Mutating a helical minibinder against the GTP-binding protein Era

The target was Era from Rhodospirillales, possibly just one domain of it: MAEPRVRTEFWVKAQLRLCDQAMLPAFVRRRGDSDAGVVIVKLDRMNGTSEVFVQARAGDGSRGWVRGSGEGPVLDAEAESYIRRQLSFDPDIWVLELEDPGELYVLDGPLIT

The starting binder had 79 residues: NSEEQRERFFRRMKRAYAEHRAEMEEVVDYFDARIDRLERRGRERAVARAEERMREAKRRIRRRFFEKKGEIEREMREQ

Computed backbone of the complex, before any changes:
């Protein structure tokens, strides 16, 4: 079954509100297309490393996330390089950045492997 | 009374988080535009330097935020 479509801007604002309630610093790093832009979430582990996740769809049409770089946390410069490459291919992408050393942020869907 | 003090503490804390978000967004907007221009020109070493400067600016903003957060928390414990 296909998931209901939510405007990206609304989804991002909801995430920011959830982070506010959880006392988890979060910022819009790059604003993309408000209706259908893909979201990249960068989780800064605050130890020189970060993790990057990209919204994606599984083969059955359901929403999920793909790990953008590496098999776990990568150097921050590597995460930044990955993000800039994605933006060069698709300037409509949103980038949401969180300061999450405690791994408190939970993606709203499964990892797609 | 202590209810009012606890409410003031949470309000001050939420304000500190909102200010932190605003400062971080301002810095990333500034560097993002600069890095985009450098990247389009193929200036890879300059991109790396700008990214390092952005990381330094973020560290300064984080230091101020954690100092403010700690100040608020200490004041609450002292009441």
């Amino acid at each position: 079954m296909a998931e209901p479509r939510v405007r990206t801007e609304f989804w991002v604002k909801a995430q920011l509100r959830l982070c506010d309630q959880a006392m988890l610093p979060a910022f819009v790093r790059r604003r993309g297309d408000s209706d259908a832009g893909v979201v990249i979430v960068k989780l800064d582990r605050m130890n020189g490393t970060s993790e990057v996740f990209v919204q994606a769809r599984a083969g059955d049409g359901s929403r999920g996330w793909v790990r953008g770089s590496g098999e776990g946390p990568v150097l921050d410069a590597e995460a930044e390089s990955y993000i800039r490459r994605q933006l060069s291919f698709d300037p409509d992408i949103w980038v949401l950045e969180l300061e999450d050393p405690g791994e408190l942020y939970v993606l709203d869907g499964p990892l797609i492997t | 009374n202590s209810e009012e003090q606890r409410e003031r503490f949470f309000r001050r804390m939420k304000r500190a988080y909102a200010e932190h978000r605003a400062e971080m967004e301002e810095v990333v907007d500034y560097f993002d535009a600069r890095i985009d221009r450098l990247e389009r020109r193929g200036r890879e070493r300059a991109v790396a330097r700008a990214e390092e400067r952005m990381r330094e600016a973020k560290r300064r903003i984080r230091r101020r935020f954690f100092e403010k957060k700690g100040e608020i928390e200490r004041e609450m414990r002292e009441q």

The site centred on a target loop carrying Met23, Leu24 and Pro25, and the strand from Ala26 through Phe27 and Val28 to Arg29. Around these lay the target's Lys42, Asp44, Glu97 and Glu99 in strands, Met46 in a loop, and Leu16, Asp20 and Arg84 in helices. The binder met this surface with two helices. All structures and binding changes here were computed, and none was checked by measurement. Each round mutated the best design so far and was judged against it.

Round 1. Lys58 to Leu changed a residue in binder helix 2 that formed a salt bridge with the target's Glu97, close to its positive Arg29 and Lys42. The variant was predicted to bind far worse. Leucine found no steady partner, and outlying contacts, including binder Arg55 with target Asp76, also disappeared. The salt bridge was probably worth more than any relief from the nearby like charges.

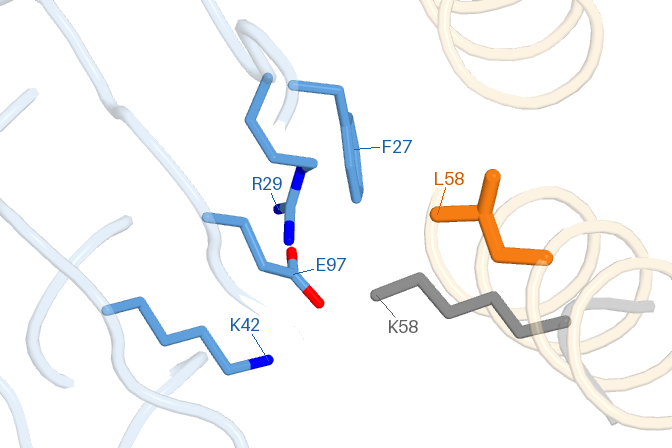
Lys58 to Leu near target Phe27, Arg29, Lys42 and Glu97, with the old side chain gray, the new one orange and target residues blue. Dashes in these pictures mark polar contacts in a single prediction; the description keeps to bonds found in a majority of the models.

Round 2. Arg21 to Pro came next, in helix 1. The arginine lay against the target's Leu16 and Phe27, paired with its Asp20 and hydrogen-bonded to the backbone of its Ala26. This variant underperformed badly in silico, and no reliable binding arrangement emerged. Proline cannot supply those polar interactions and tends to kink a helix, so both lost contacts and a distorted backbone could have contributed.

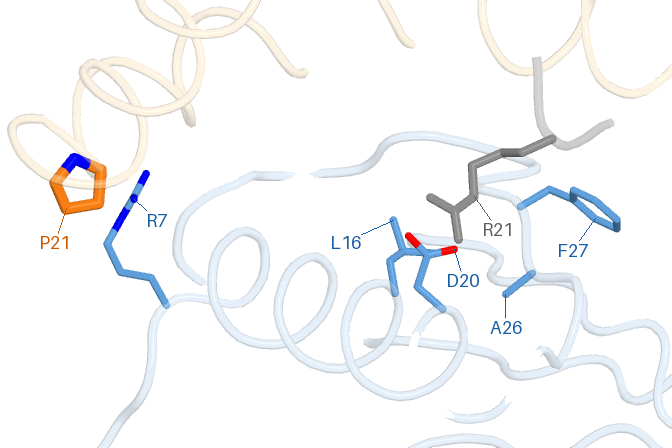
Arg21 to Pro, laid onto the earlier design's pose, with target Arg7, Leu16, Asp20, Ala26 and Phe27.

Round 3. Glu51 to Lys reversed a charge in helix 2, where the glutamate paired with the target's Arg84 but sat near its Glu80. Predicted binding stayed about the same, so the mutation was not kept. Lysine made no lasting contact, while binder Asp36 took up a salt bridge with Arg84, perhaps compensating. The Arg55 bridge to target Asp76 vanished here too, suggesting that it was dispensable.

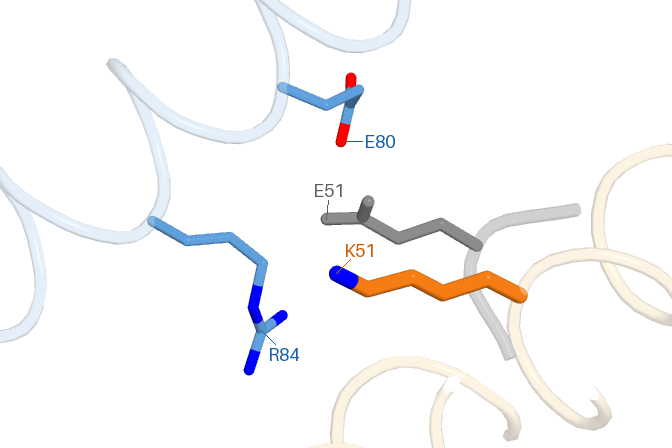
Glu51 to Lys beside target Glu80 and Arg84.

Round 4. His20 to Tyr enlarged a helix 1 residue that rested on the target's Pro25 and Glu99 and hydrogen-bonded to the latter. The mutation was expected to hurt a great deal. Yet tyrosine preserved those interactions, so the local contacts did not explain the result. Distant ones were lost, including binder Asp36 with target Arg30, which hinted that the larger ring shifted how the helix sat.

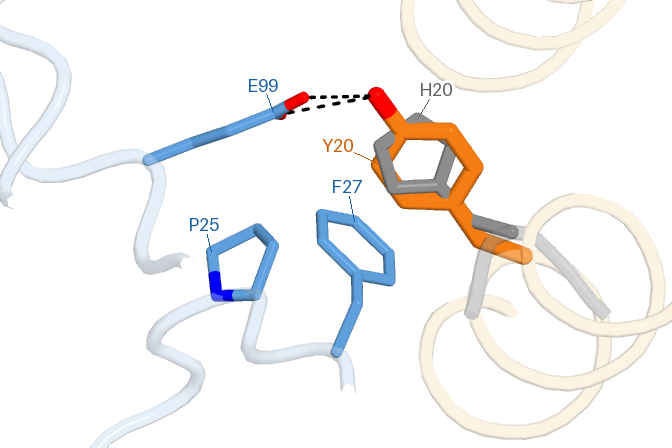
His20 to Tyr with target Pro25, Phe27 and Glu99.

Round 5. His20 to Met put a flexible, nonpolar chain in place of the same ring and its hydrogen bond to target Glu99. Binding was predicted to be far worse, and the binder could not be placed with confidence. Since tyrosine had also fared poorly while keeping that bond, the position seemed to need histidine's compact shape as well as its polarity.

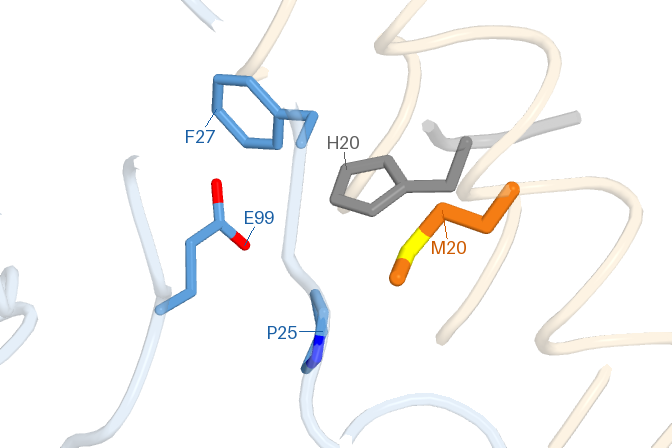
His20 to Met with target Pro25, Phe27 and Glu99.

Round 6. Val28 to Phe, in binder helix 1, replaced a short side chain that touched only the target's Arg29. It outperformed its parent in silico and became the best design so far. The ring kept Arg29 and also reached the target's Phe27 and Glu97, although binder Arg21 lost touch with target Leu16. The likely gain was fuller coverage of the strand surface, where the aromatic ring and the stalks of the charged residues offered room to pack.

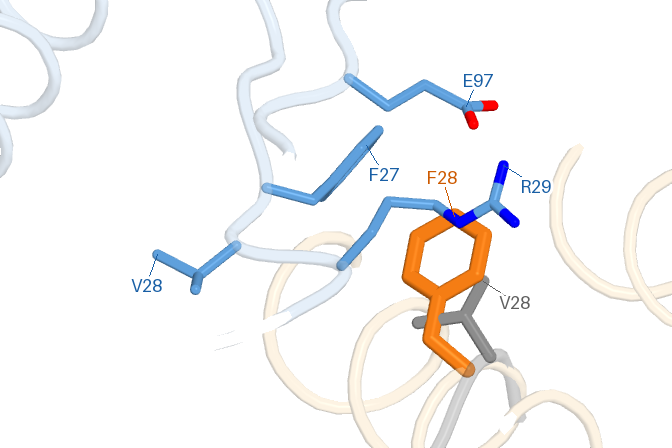
Binder Val28 to Phe against target Phe27, Val28, Arg29 and Glu97.

Round 7. Tyr17 to Phe removed the hydroxyl from a helix 1 ring lying over the target's Met23 and Pro25. The variant was predicted to bind about equally well, and tyrosine stayed. Phenylalanine covered the same residues, so the hydroxyl apparently added little on this nonpolar loop.

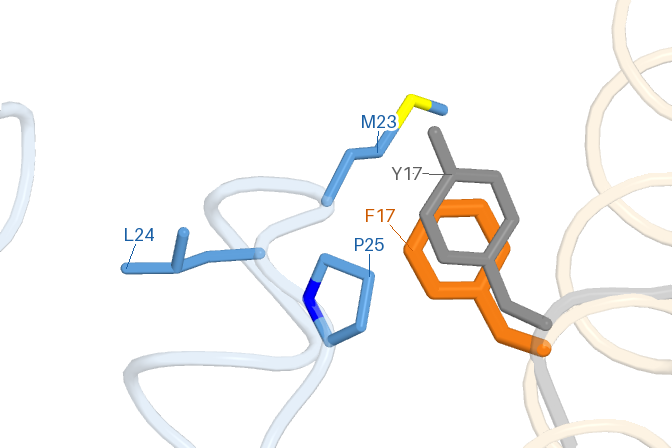
Tyr17 to Phe over target Met23, Leu24 and Pro25.

Round 8. Val47 to Ala trimmed a helix 2 residue that by then leaned on the target's Arg84. This was expected to help, and it was carried forward alongside binder Phe28. Alanine itself had no steady target contact. Arg84 instead formed a salt bridge with binder Asp32 and packed against binder Ile35, giving up its close pairing with binder Glu39. Removing bulk may have let the arginine settle among better partners, while alanine's preference for helices could also have steadied the binder.

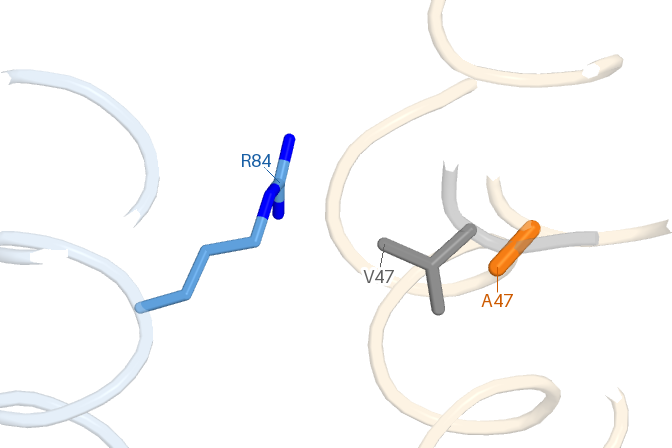
Val47 to Ala beside target Arg84.

Round 9. Glu26 to Ala removed a helix 1 charge that had no regular contact with the target. Computed binding was essentially unchanged, and the glutamate was retained. Alanine was equally uninvolved, as suited a position outside the interface.

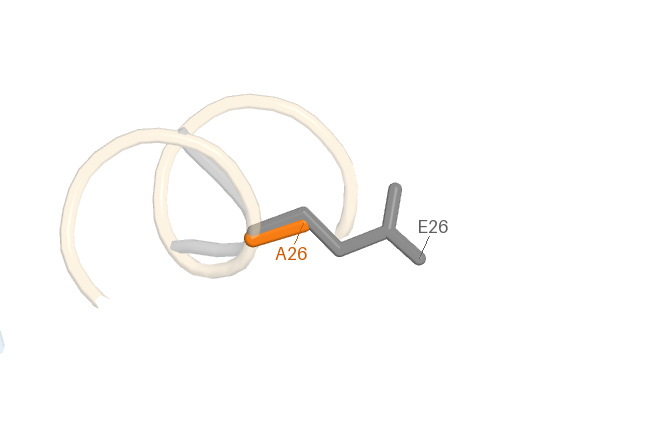
Glu26 to Ala, with no target residue close enough to draw.

Round 10. Met13 to Phe put a ring on helix 1 where the methionine touched the target's Met23. The variant performed about the same in silico and was set aside. Phenylalanine met Met23 and gained no further partner, so either hydrophobic side chain seemed adequate.

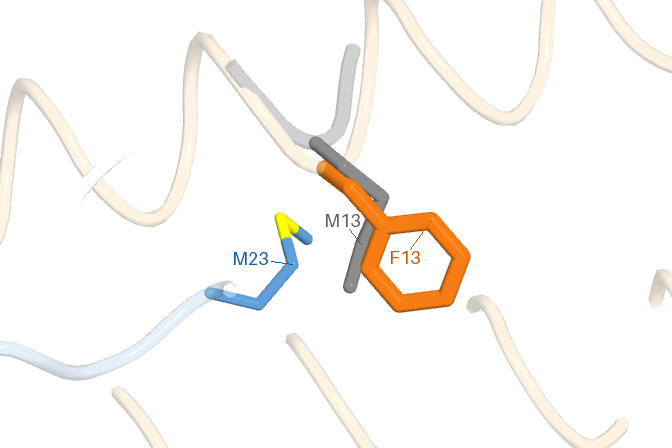
Met13 to Phe against target Met23.

Round 11. Phe9 to Tyr added a hydroxyl to an early helix 1 residue with no steady hold on the target. It was expected neither to help nor to hurt, and was not adopted. The new hydroxyl found no lasting partner across the interface.

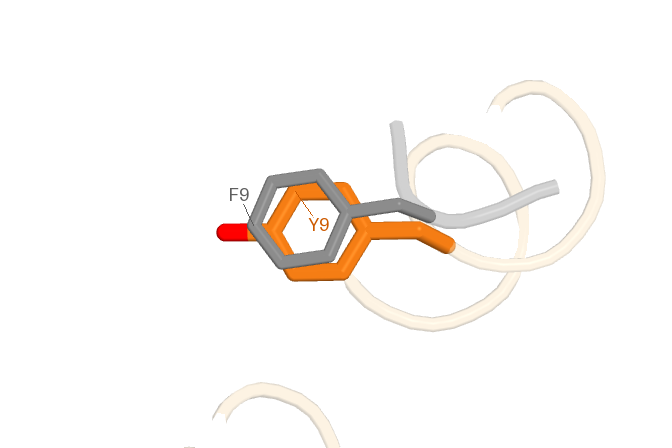
Phe9 to Tyr, with no target residue within drawing range.

Round 12. Met76 to Phe altered the far end of helix 2, where the methionine did not engage the target. The prediction showed no real difference, so methionine remained. The ring made no steady contact either, and extra hydrophobic area presumably had nothing on the target to cover.

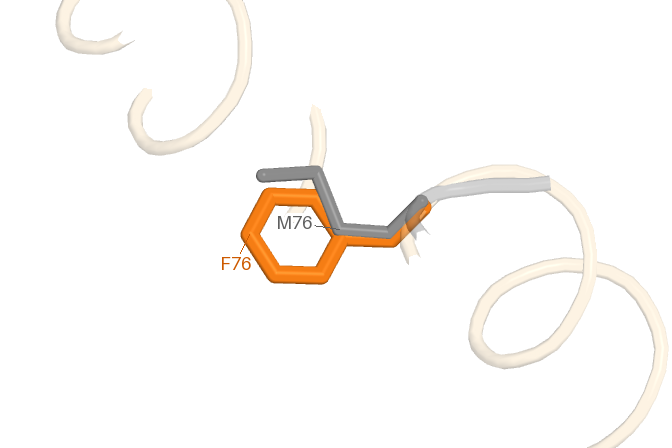
Met76 to Phe, with no target residue near enough to show.

Round 13. Arg63 to Glu flipped the charge of a helix 2 residue that lacked a stable target partner. Predicted binding held level, and the mutation was dropped. Glutamate likewise stayed clear of the target. Although the adjacent binder Arg62 made salt bridges, one step along a helix turns a side chain by about 100 degrees, which probably explained the indifference.

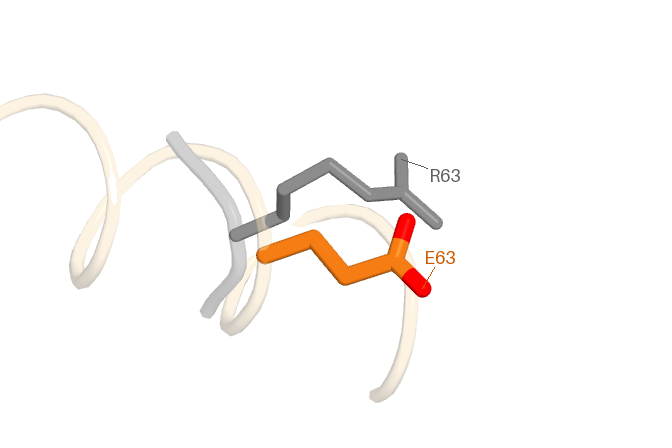
Arg63 to Glu, with no target residue close enough to appear.

Round 14. Glu39 to Asn neutralized a helix 1 residue that now only grazed the target's Arg84. The two designs were about even in silico, so glutamate stayed. Asparagine brushed Arg84 just as lightly, and binder Glu25 picked up a contact with target Val28. With binder Asp32 already pairing with Arg84, this charge was probably spare.

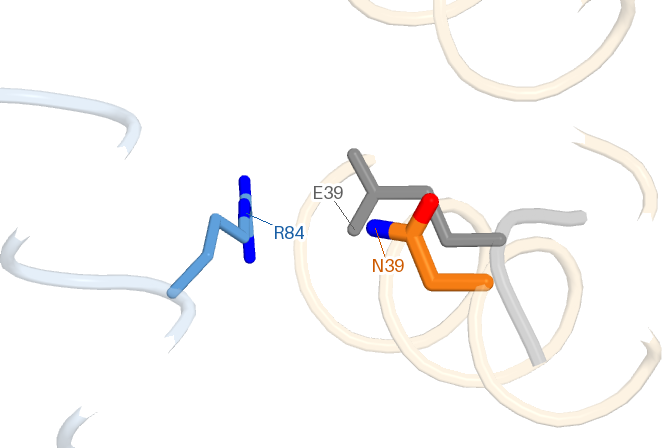
Glu39 to Asn near target Arg84.

Round 15. Phe28 to Ile revisited the binder ring that covered the target's Phe27, Arg29 and Glu97. The variant was predicted to bind far worse. Isoleucine still touched Phe27 and Arg29 but missed Glu97. Elsewhere, binder Tyr17 and Arg21 lost their hydrogen bonds to the backbone of target Met23 and Ala26, and binder His20 came off Phe27. Like the original valine, isoleucine branches next to the backbone, a shape that may have seated the helix poorly.

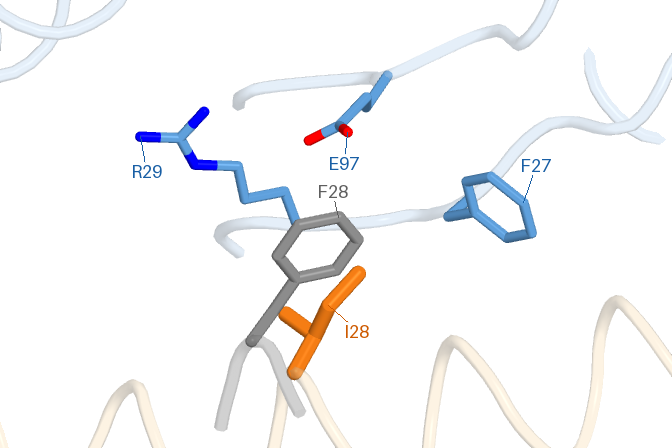
Phe28 to Ile against target Phe27, Arg29 and Glu97.

Round 16. Phe28 to Met offered a long, unbranched chain to the same patch of target Phe27, Arg29 and Glu97. It roughly matched phenylalanine in silico, and phenylalanine was kept. Methionine packed on Phe27 and Arg29, while binder Glu51 moved against target Glu80 and binder Arg55 regained target Asp76. Since methionine also missed Glu97, neither that contact nor an aromatic ring appeared essential. Nonpolar reach without early branching better accounted for the series.

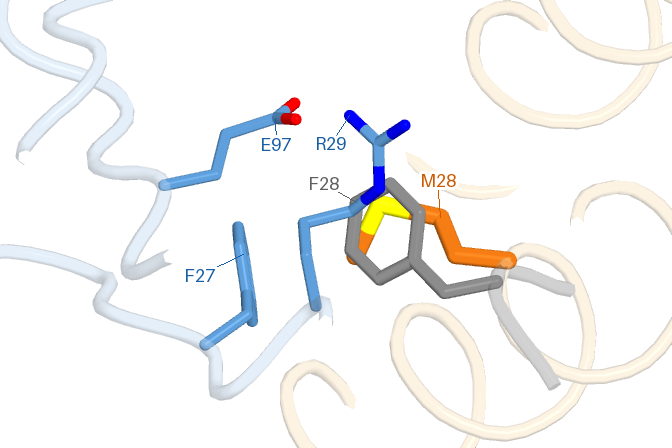
Phe28 to Met against target Phe27, Arg29 and Glu97.

Round 17. Phe28 to Asp put a short acid where the binder's ring lay across target Phe27, Arg29 and Glu97. The mutation was expected to hurt severely, and it yielded no trustworthy model of the complex. Although Arg29 was a possible charge partner, aspartate probably left Phe27 poorly covered and brought a negative charge too near Glu97.

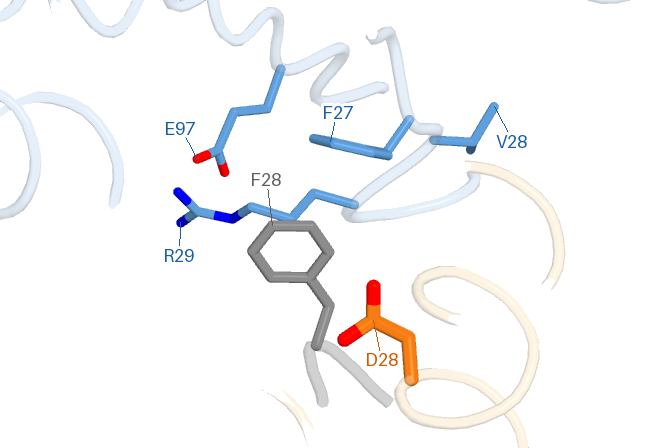
Binder Phe28 to Asp with target Phe27, Val28, Arg29 and Glu97.

Round 18. Arg62 to Trp replaced a helix 2 residue that formed salt bridges with the target's Asp44 and Glu99 and packed against its Met46 and Glu99. The variant underperformed in silico and was rejected. The binder took a different pose, with tryptophan on the target's Met23, Leu24, Pro25 and Phe27. That nonpolar patch suited the ring, but apparently did not repay the loss of charge pairing and the original fit.

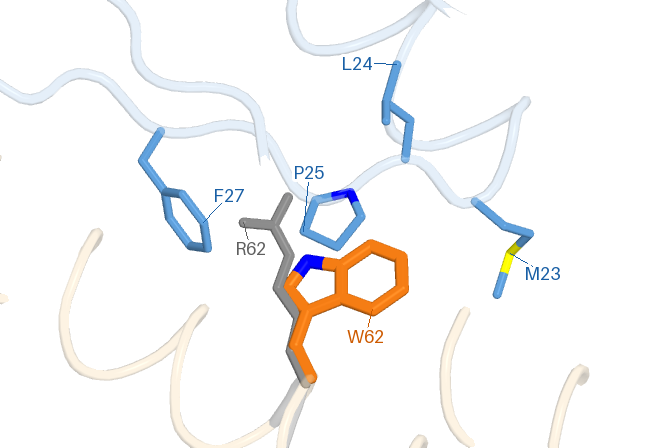
Arg62 to Trp, with the old binder laid onto the new pose, beside target Met23, Leu24, Pro25 and Phe27.

Round 19. Tyr17 to Ile removed the helix 1 ring that covered target Met23 and Pro25 and, in this design, hydrogen-bonded to the Met23 backbone. Binding was predicted to be about the same, and tyrosine was retained. Isoleucine touched only Met23, which binder Phe10 now contacted too, possibly making up the difference. As with phenylalanine, the hydrogen bond seemed optional.

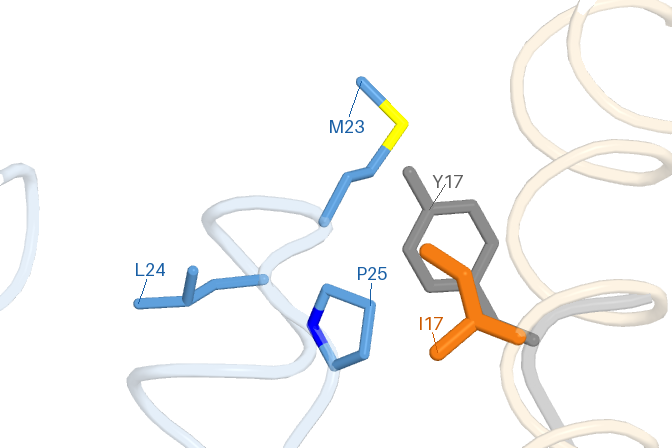
Tyr17 to Ile over target Met23, Leu24 and Pro25.

The overall best design carried Val28 to Phe and Val47 to Ala. It had a confidently modelled interface and was predicted to bind far better than the start: NSEEQRERFFRRMKRAYAEHRAEMEEVFDYFDARIDRLERRGRERAAARAEERMREAKRRIRRRFFEKKGEIEREMREQ

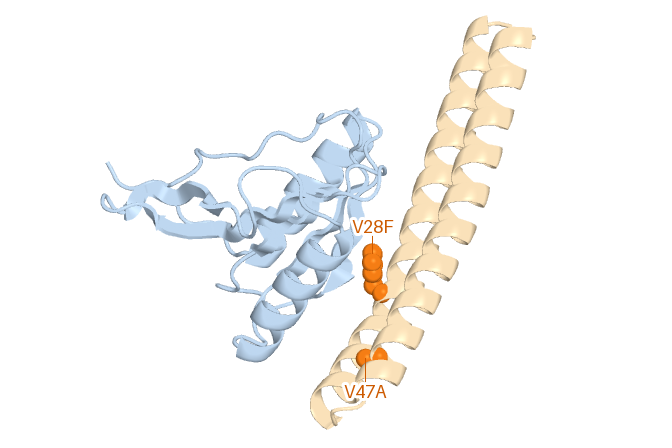
The final complex, with the target pale blue, the binder pale orange and the side chains that differ from the start as orange spheres.

The predictions favored a binder that covered the target's nonpolar loop and Phe27 while pairing with the charges around them. On helix 1, that meant histidine at 20 against target Pro25 and Glu99, arginine at 21 reaching target Asp20 and the Ala26 backbone, and phenylalanine or methionine at 28 over target Phe27 and Arg29. On helix 2, it meant positive side chains: Lys58 for target Glu97, and Arg62 for target Asp44 and Glu99. Binder Met24, Glu25, Phe65 and Phe66 also lined the interface but were never varied.

The edges were more forgiving. Binder positions 13 and 17 accepted each hydrophobic replacement tried, and a small residue at 47 was favored, with binder Asp32 and Ile35 meeting target Arg84. Mutations away from the target made little predicted difference. The things to avoid, on these predictions, were proline at binder position 21, tyrosine or methionine at 20, a beta-branched or acidic residue at 28, and hydrophobic replacements for the salt bridges at 58 and 62.